User: How can a small helical binder cover greasy side chains on a surface that also carries charges of both signs? The target is a bacterial response regulator.

Target sequence: MLKQRKSEEGLAESGVFIIEDSEVMQRRYRYILEHNRIDICGLAGSGREAVLKFPLVRPEVLILDHELPDGTGLHIIAALKSYHPDVAIIVISGSITAGMAQQYLAHGVRRLISKPINESQLVVMVRDLMMAVRAQASVAG

Starting minibinder: PSREAIEDVIRAIEAVRFVLDFEASGGYGFFPNPEDPDEDFREDLAEALATLIRRIRKLIRSQ

Predicted starting complex, target first:
Amino acid sequence: MLKQRKSEEGLAESGVFIIEDSEVMQRRYRYILEHNRIDICGLAGSGREAVLKFPLVRPEVLILDHELPDGTGLHIIAALKSYHPDVAIIVISGSITAGMAQQYLAHGVRRLISKPINESQLVVMVRDLMMAVRAQASVAG
Amino acid sequence: PSREAIEDVIRAIEAVRFVLDFEASGGYGFFPNPEDPDEDFREDLAEALATLIRRIRKLIRSQ
């Protein structure tokens, strides 16, 4: 099968986009996903950085940390979804309330996960969502 | 020029449009401590435009 071409940052054109402020966690997510043959198409450490980078790629899955240095995932999710409506979103948070969950579900979030994250569970979840997104895309043709 | 290089330019144009749409929707005011949301918008617009210019220059060099 055809390999994806790489961006200037050495990232794929499609796959998983990650919004996470911790560089250590960004590297850990990248290592885990790439070691499991799951491409990373974007890394953003803030909501503003995500606004700049998200339109430049074709994300299939978005991993969105709720707590960001410049706000929360709720502040940007509508804009991100409006641009890539079919992206499957996993929200990760240290604290999940019923109100937060309801707000994210209203935006079509596919998974809402509390920290700490089980890494093998994350890989399975991402694979399942990528397969679902790809199945929808192939039916559209 | 390759289809991929043209597509990269188109996406950079759409990234500029996305920044403009985000500003128009009041999105720069959503950030909790916006000291100067107009400056944040101008910085992000300048960055999106810089990306676009860089990709156009790359496209021209590929001819």
């Amino acid at each position: 099968m055809l390999k994806q071409r790489k961006s200037e940052e050495g990232l794929a054109e499609s796959g998983v986009f990650i919004i996470e402020d911790s560089e250590v966690m960004q590297r850990r997510y990248r290592y885990i996903l790439e070691h499991n043959r799951i491409d990373i198409c974007g890394l953003a450490g803030s909501g503003r950085e995500a606004v700049l980078k998200f339109p430049l790629v074709r994300p299939e899955v978005l991993i969105l940390d709720h707590e960001l240095p410049d706000g929360t995932g709720l502040h940007i999710i509508a804009a991100l979804k409006s641009y890539h409506p079919d992206v499957a979103i996993i929200v990760i948070s240290g604290s999940i309330t019923a109100g937060m969950a309801q707000q994210y579900l209203a935006h079509g979030v596919r998974r809402l996960i509390s920290k700490p994250i089980n890494e093998s569970q994350l890989v399975v979840m991402v694979r399942d969502l990528m397969m679902a997104v790809r199945a929808q895309a192939s039916v559209a043709g | 020029p390759s289809r991929e290089a043209i597509e990269d330019v188109i996406r950079a144009i759409e990234a500029v449009r996305f920044v403009l749409d985000f500003e128009a929707s009041g999105g720069y005011g959503f950030f909790p401590n916006p000291e100067d949301p107009d400056e944040d918008f101008r910085e992000d617009l300048a960055e999106a435009l810089a990306t676009l210019i860089r990709r156009i220059r790359k496209l021209i060099r590929s001819q």

Advisor: It has to bury the nonpolar groups without stranding a charge. The site combines a hydrophobic patch, including target V51, L52, P55, L56, A79 and Y83, with charged residues such as R5, E13, R48, R58 and D70. The binder presents its first and third helices, along with a short second helix and the loop after it. Every structure and outcome discussed here is computed, not measured.

User: What happens in the first step, with E7R/A15R?

Advisor: Computed binding goes down sharply, and no reliable complex emerges. In the starting binder, E7 forms a salt bridge with target R58, and A15 nestles against target P55 and L56. Reversing the charge could cause repulsion, and arginine may be too bulky for alanine's place, but the pair leaves either cause unproven.

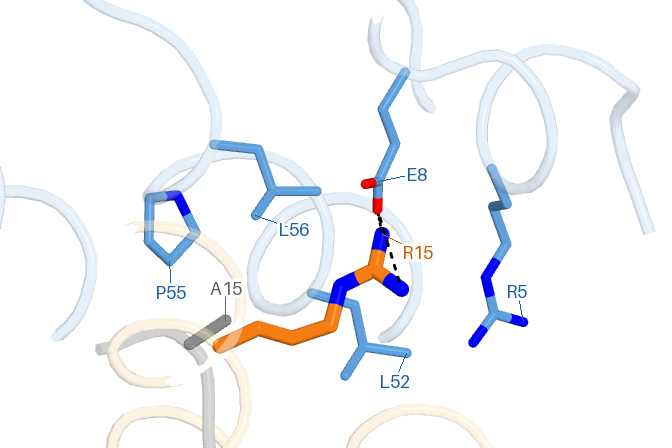
A15R near target P55 and L56, with the old side chain gray, the new one orange and target residues blue. Here and below, any dashes link polar atoms that lie close in one sampled model; the text counts only contacts that most of the models share.

User: And R11M, in the first helix?

Advisor: It sends computed binding down a long way. Binder R11 pairs with target E13 and lies along L56 and R58. Methionine touches target L56 and V57 but cannot form the salt bridge, which suggests that nonpolar contact alone is insufficient here.

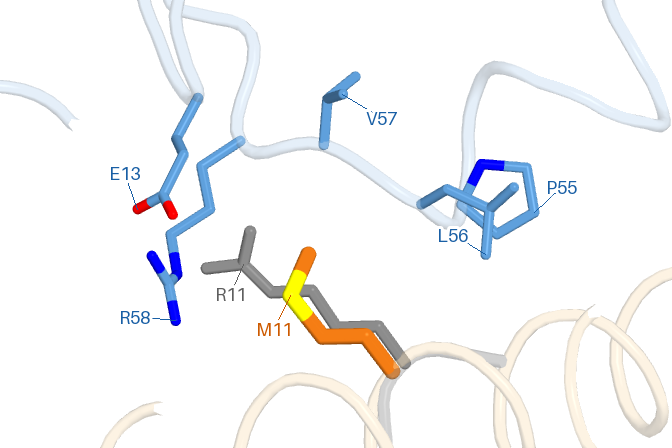
R11M among target E13, L56, V57 and R58.

User: What about F31L/P32T, where the second helix runs into the loop?

Advisor: Computed binding goes up, making this the best design so far. Binder F31 contacts target G47, R48, D70 and I76, while the smaller leucine keeps R48 and D70. P32 rests on target D70 and G71, whereas T32 makes a backbone hydrogen bond to D70. Unlike proline, threonine has a backbone NH to offer, which may help, though neither mutation is tested alone. Binder E7 also loses its bridge to target R58.

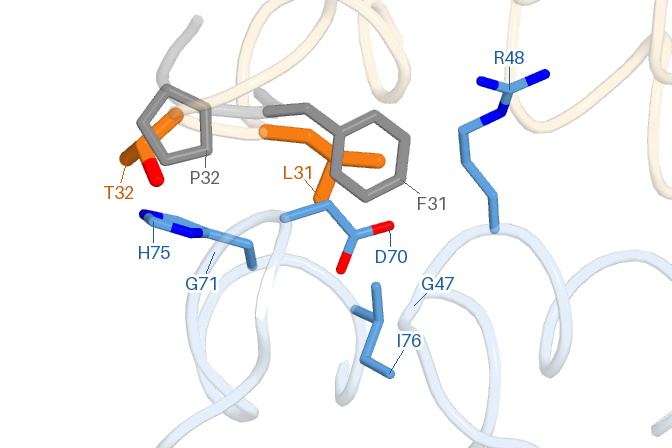
F31L/P32T beside target R48, D70, G71 and I76.

User: Keeping those two, how does F18I/N33K fare?

Advisor: Down goes computed binding, by a wide margin, with no dependable placement of the binder. Its F18 spreads across target V51, P55, A79, L80 and Y83, while N33 in the loop has no consistent partner. Short, branched isoleucine probably covers that patch poorly, although the lysine could contribute.

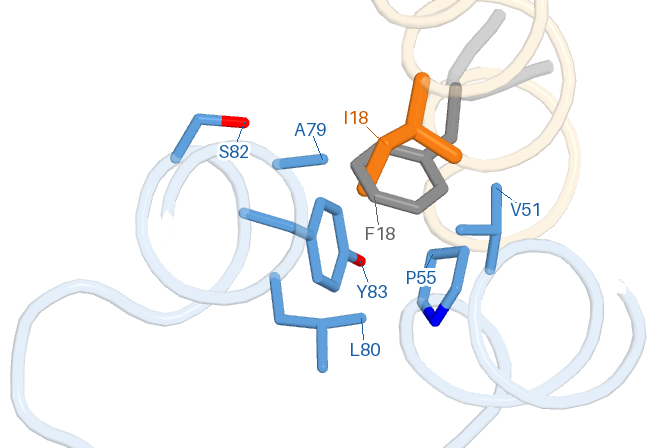
F18I against target V51, P55, A79, L80 and Y83.

User: What do the larger rings of F22W/L31W do?

Advisor: They bring computed binding down steeply and leave the complex uncertain. Binder F22 sits on target V51, I76 and A79, and L31 on target R48 and D70. Tryptophan may be oversized at either position or both.

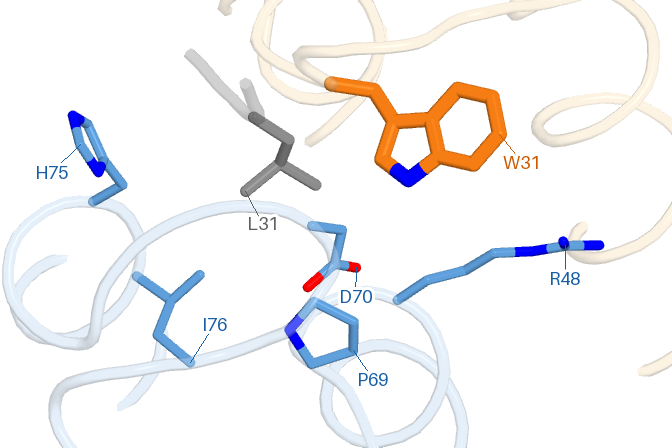
L31W near target R48, D70, H75 and I76.

User: How about A12R?

Advisor: Computed binding goes far down, and the binder finds no convincing position. Its A12, in the first helix, only grazes target L56. A long, charged side chain may be awkward beside that leucine, but there is no trustworthy structure to show it.

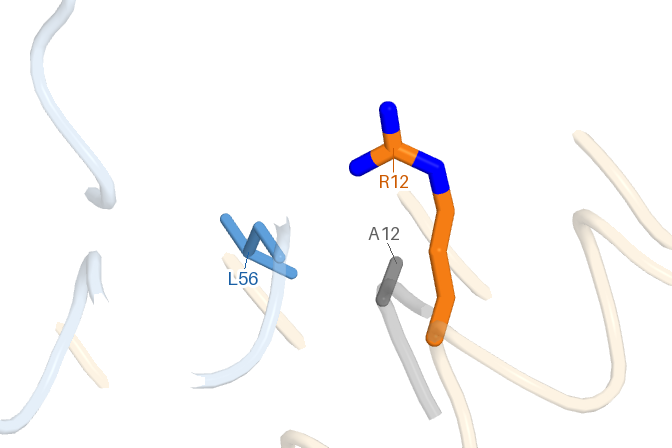
A12R next to target L56.

User: And D40A, in the third helix?

Advisor: With this one computed binding goes up, and it becomes the best design so far. Binder D40 engages target R48 through a salt bridge and a backbone hydrogen bond. Alanine simply rests against R48, and binder E35 now forms a bridge to it. With binder E43 and D44 already serving that arginine, removing an acid may ease the crowding of negative charge.

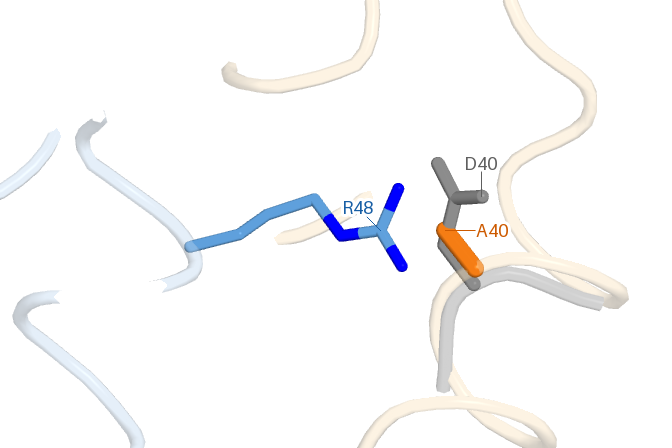
D40A beside target R48.

User: With D40A carried forward, what does A48R do?

Advisor: Computed binding goes down heavily, with no credible docking. Binder A48, in the third helix, just brushes target L52. An arginine there may crowd the hydrophobic surface while offering it an unwanted charge.

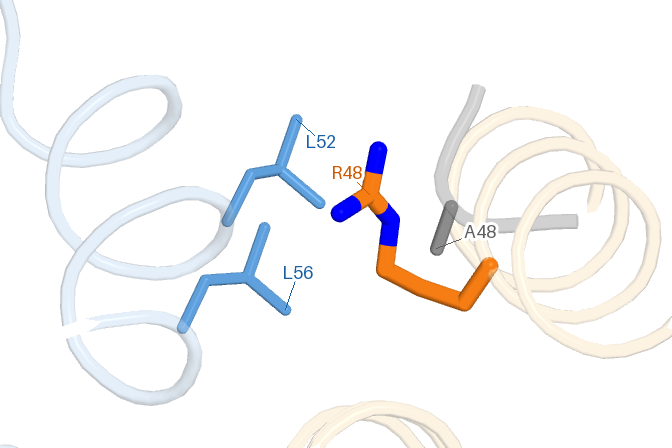
A48R near target L52 and L56.

User: Does A12R behave differently now that the binder has A40?

Advisor: Again computed binding goes down a great deal. This time there is a modelled complex, with binder R12 lying against target L56. Binder D8 loses its bridge to target R5, R11 leaves target R58, and L31 leaves target G47. Binder T32 and N33 gain contact with target D70, so the arginine seems to shift the interface at a net cost.

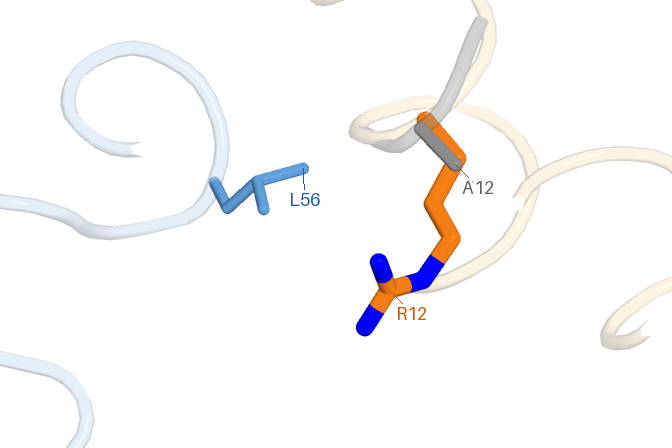
A12R alongside target L56.

User: What if the charge is reversed with R11D?

Advisor: The fall in computed binding is large, and no reliable arrangement remains. Binder R11 sits near target R5 and R58, so an acid might look attractive. But aspartate would face target E13 with like charge, and is probably too short to replace arginine's contact with L56.

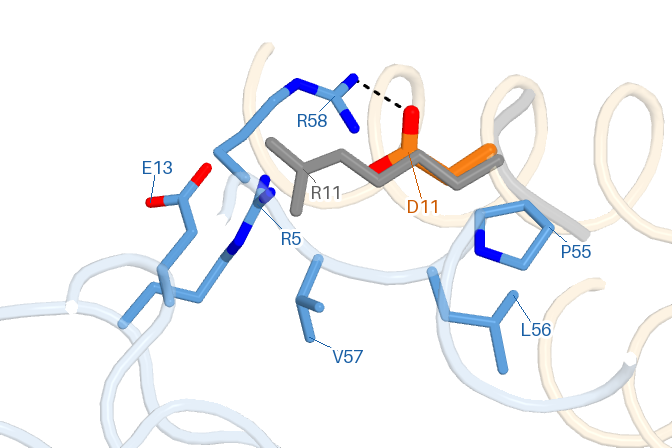
R11D among target R5, E13, L56 and R58.

User: And E14R/R55A?

Advisor: Together they push computed binding far down, leaving the binder's position unresolved. Its E14, in the first helix, leans on target Y83, while R55, in the third, skims target L56. The pair removes an acid and moves a positive charge toward the tyrosine, but which change matters is unclear.

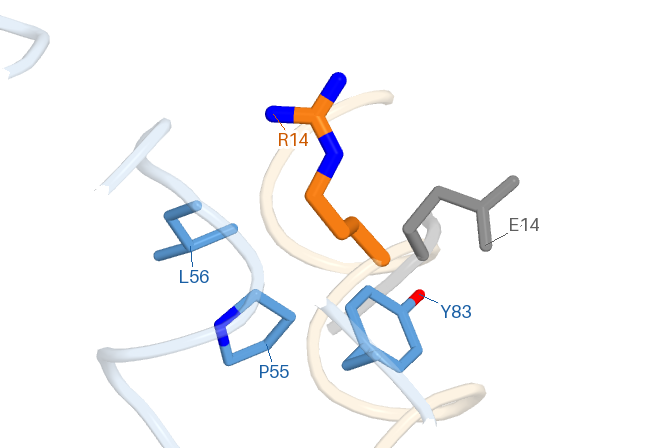
E14R near target P55, L56 and Y83.

User: How does A12R/I53R turn out?

Advisor: Computed binding goes down markedly. Binder position 53 has no lasting target contact as either residue. R12 again presses on target L56, with contacts to target R5 and R58 lost and others to D70 gained. The resemblance to A12R alone suggests that mutation is enough to explain the drop.

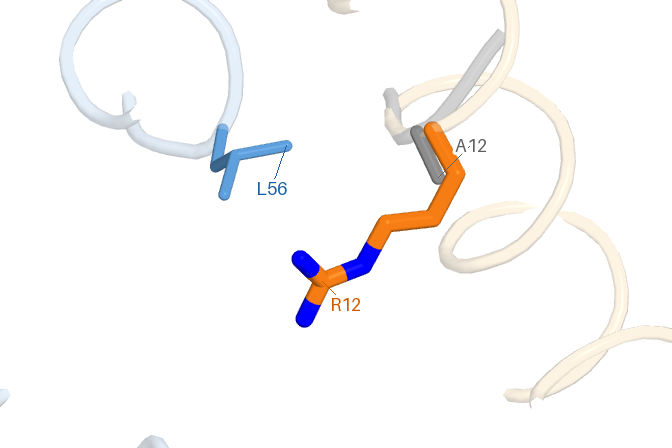
A12R, from the A12R/I53R variant, beside target L56.

User: What comes of E7D/L31D?

Advisor: Computed binding ends up far down. Neither acid at binder position 7 holds a target contact. In the best design so far, L31 reaches target G47, R48, D70 and I76, whereas aspartate only grazes D70, another acid. Binder G27 and A40 gain backbone hydrogen bonds to target H75 and R48, but the E35 bridge disappears. Losing leucine's nonpolar contact is the likelier cause.

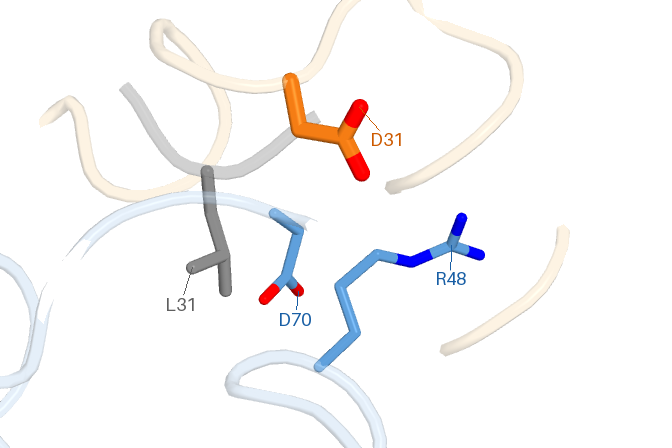
L31D near target R48 and D70, with the old binder laid onto the new pose.

User: What about T51W/R55Y, both in the third helix?

Advisor: This pair also takes computed binding down sharply. Binder T51 and R55 lightly touch target L56, and neither aromatic replacement finds a steady partner. Farther off, binder L31 loses target G47, R48 and I76, while T32 gains a backbone hydrogen bond to target D70. The rings may alter how the binder sits without adding useful contact.

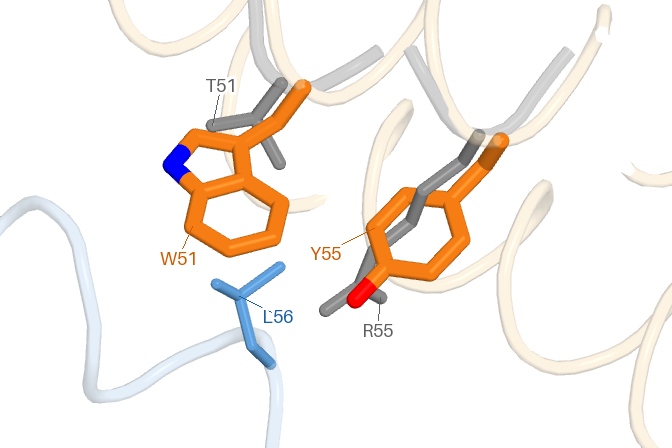
T51W/R55Y near target L56.

User: And R11D/L31H?

Advisor: Computed binding goes down steeply, without a believable complex. Binder R11's bridge to target E13 is given up, and a polar ring replaces the leucine against target G47 and I76. R11D causes a large drop by itself, so this step says little about histidine.

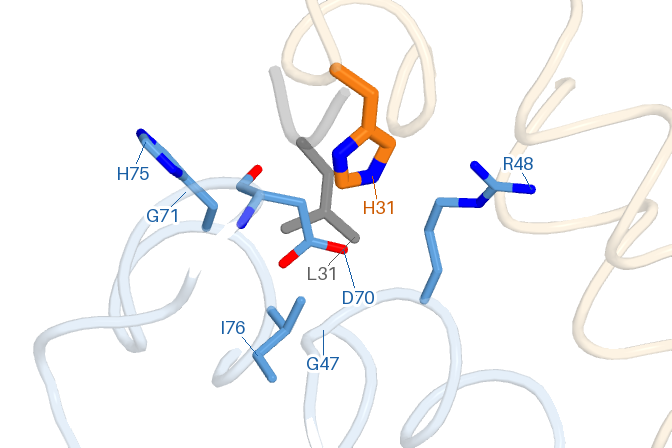
L31H near target G47, R48, D70 and I76, with the variant laid onto the earlier design's pose.

User: How does A40S/R55L do?

Advisor: It drives computed binding down a long way. Binder S40 adds side-chain and backbone hydrogen bonds to target R48, but E35 loses its bridge there, and L55 gives up arginine's light touch on target L56. Serine, like the original aspartate, may compete with E35 for R48, though R55L could also be responsible.

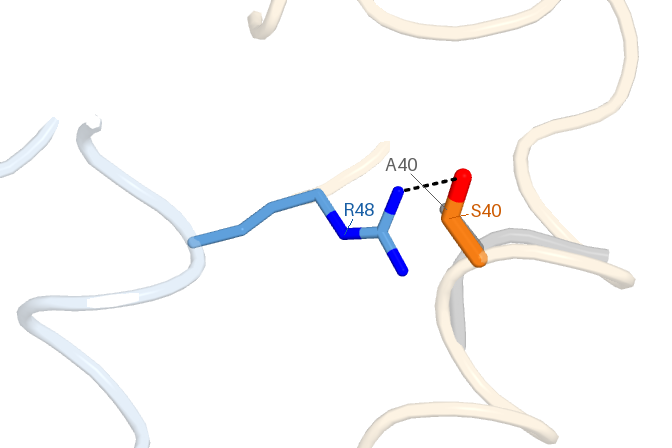
A40S against target R48.

User: What does adding a hydroxyl with F18Y do?

Advisor: Computed binding goes down drastically, and the placement becomes unreliable. Binder F18 is surrounded by target V51, P55, A79, L80 and Y83, where a hydroxyl may lack room or a hydrogen-bond partner. Taken with the isoleucine variant, this suggests the patch suits a flat, wholly nonpolar ring.

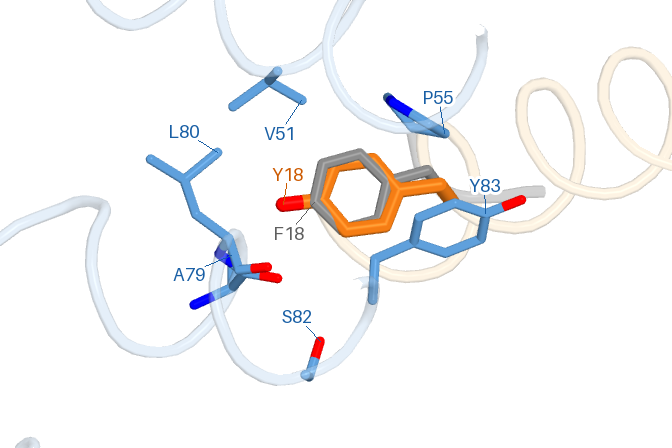
F18Y among target V51, P55, A79, L80 and Y83.

User: And V19Q/E47G?

Advisor: A large drop in computed binding follows, with no well-defined complex. Binder V19 just reaches target V51 and L52, and binder E47 rests on that same L52. Glutamine brings a polar group to a greasy surface, while glycine removes a contact and may weaken the third helix. Their effects cannot be separated.

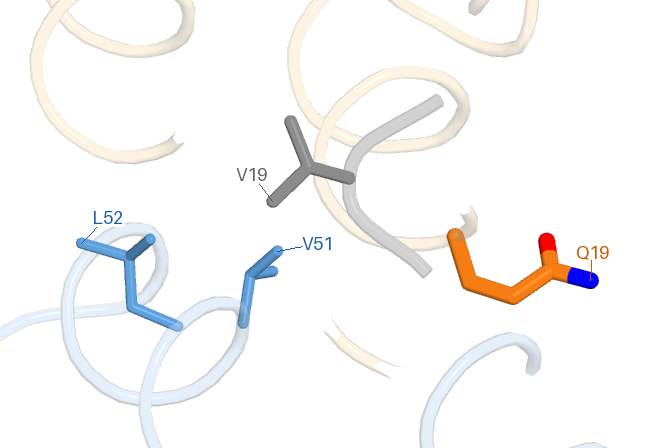
V19Q near target V51 and L52, with the variant laid onto the earlier design's pose.

User: What happens with R11K, which keeps the charge?

Advisor: Computed binding goes down, though less than with methionine or aspartate. Binder K11 still lies along target L56 and R58, but loses the bridge to E13 while staying near the positive R5 and R58. Binder E35 also parts from target R48. Arginine's longer reach and broad charged tip probably suit E13 better.

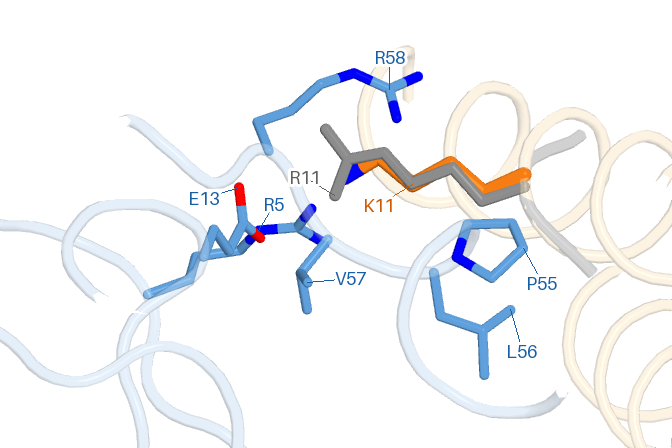
R11K among target R5, E13, L56 and R58.

User: Which design is best overall, and what does this target want?

Advisor: The best carries F31L/P32T/D40A. Its computed binding is far above that of the start, and its interface is predicted with confidence.

Final sequence: PSREAIEDVIRAIEAVRFVLDFEASGGYGFLTNPEDPDEAFREDLAEALATLIRRIRKLIRSQ

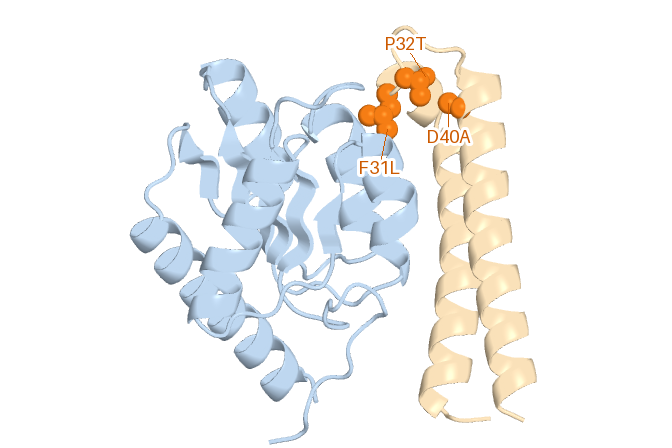
The final complex, with the target pale blue, the binder pale orange and side chains that differ from the start as orange spheres.

The predictions favor a nonpolar center, with binder F18 across target V51, P55, A79, L80 and Y83, F22 beside it, and small A15 against target P55 and L56. Phenylalanine at 18 and arginine at 11, paired with target E13, have the clearest support, since even close substitutes lower computed binding. Binder D8 adds a bridge to target R5.

Around target R48, the predictions favor alanine at binder position 40, with E35, E43 and D44 supplying the negative charge. Binder L31 and T32 are favored as a pair, the leucine reaching target G47 and I76. In the final model T32 rests on target R48 without its earlier hydrogen bond to D70, so that bond appears dispensable.

The predictions argue against arginine in place of binder A12 or A48, a hydroxyl on the ring at 18, and any replacement at 11 that gives up target E13. Less certainly, because the mutations come in pairs, they disfavor an acid at binder position 31 and bulkier residues at 15, 22, 51 and 55.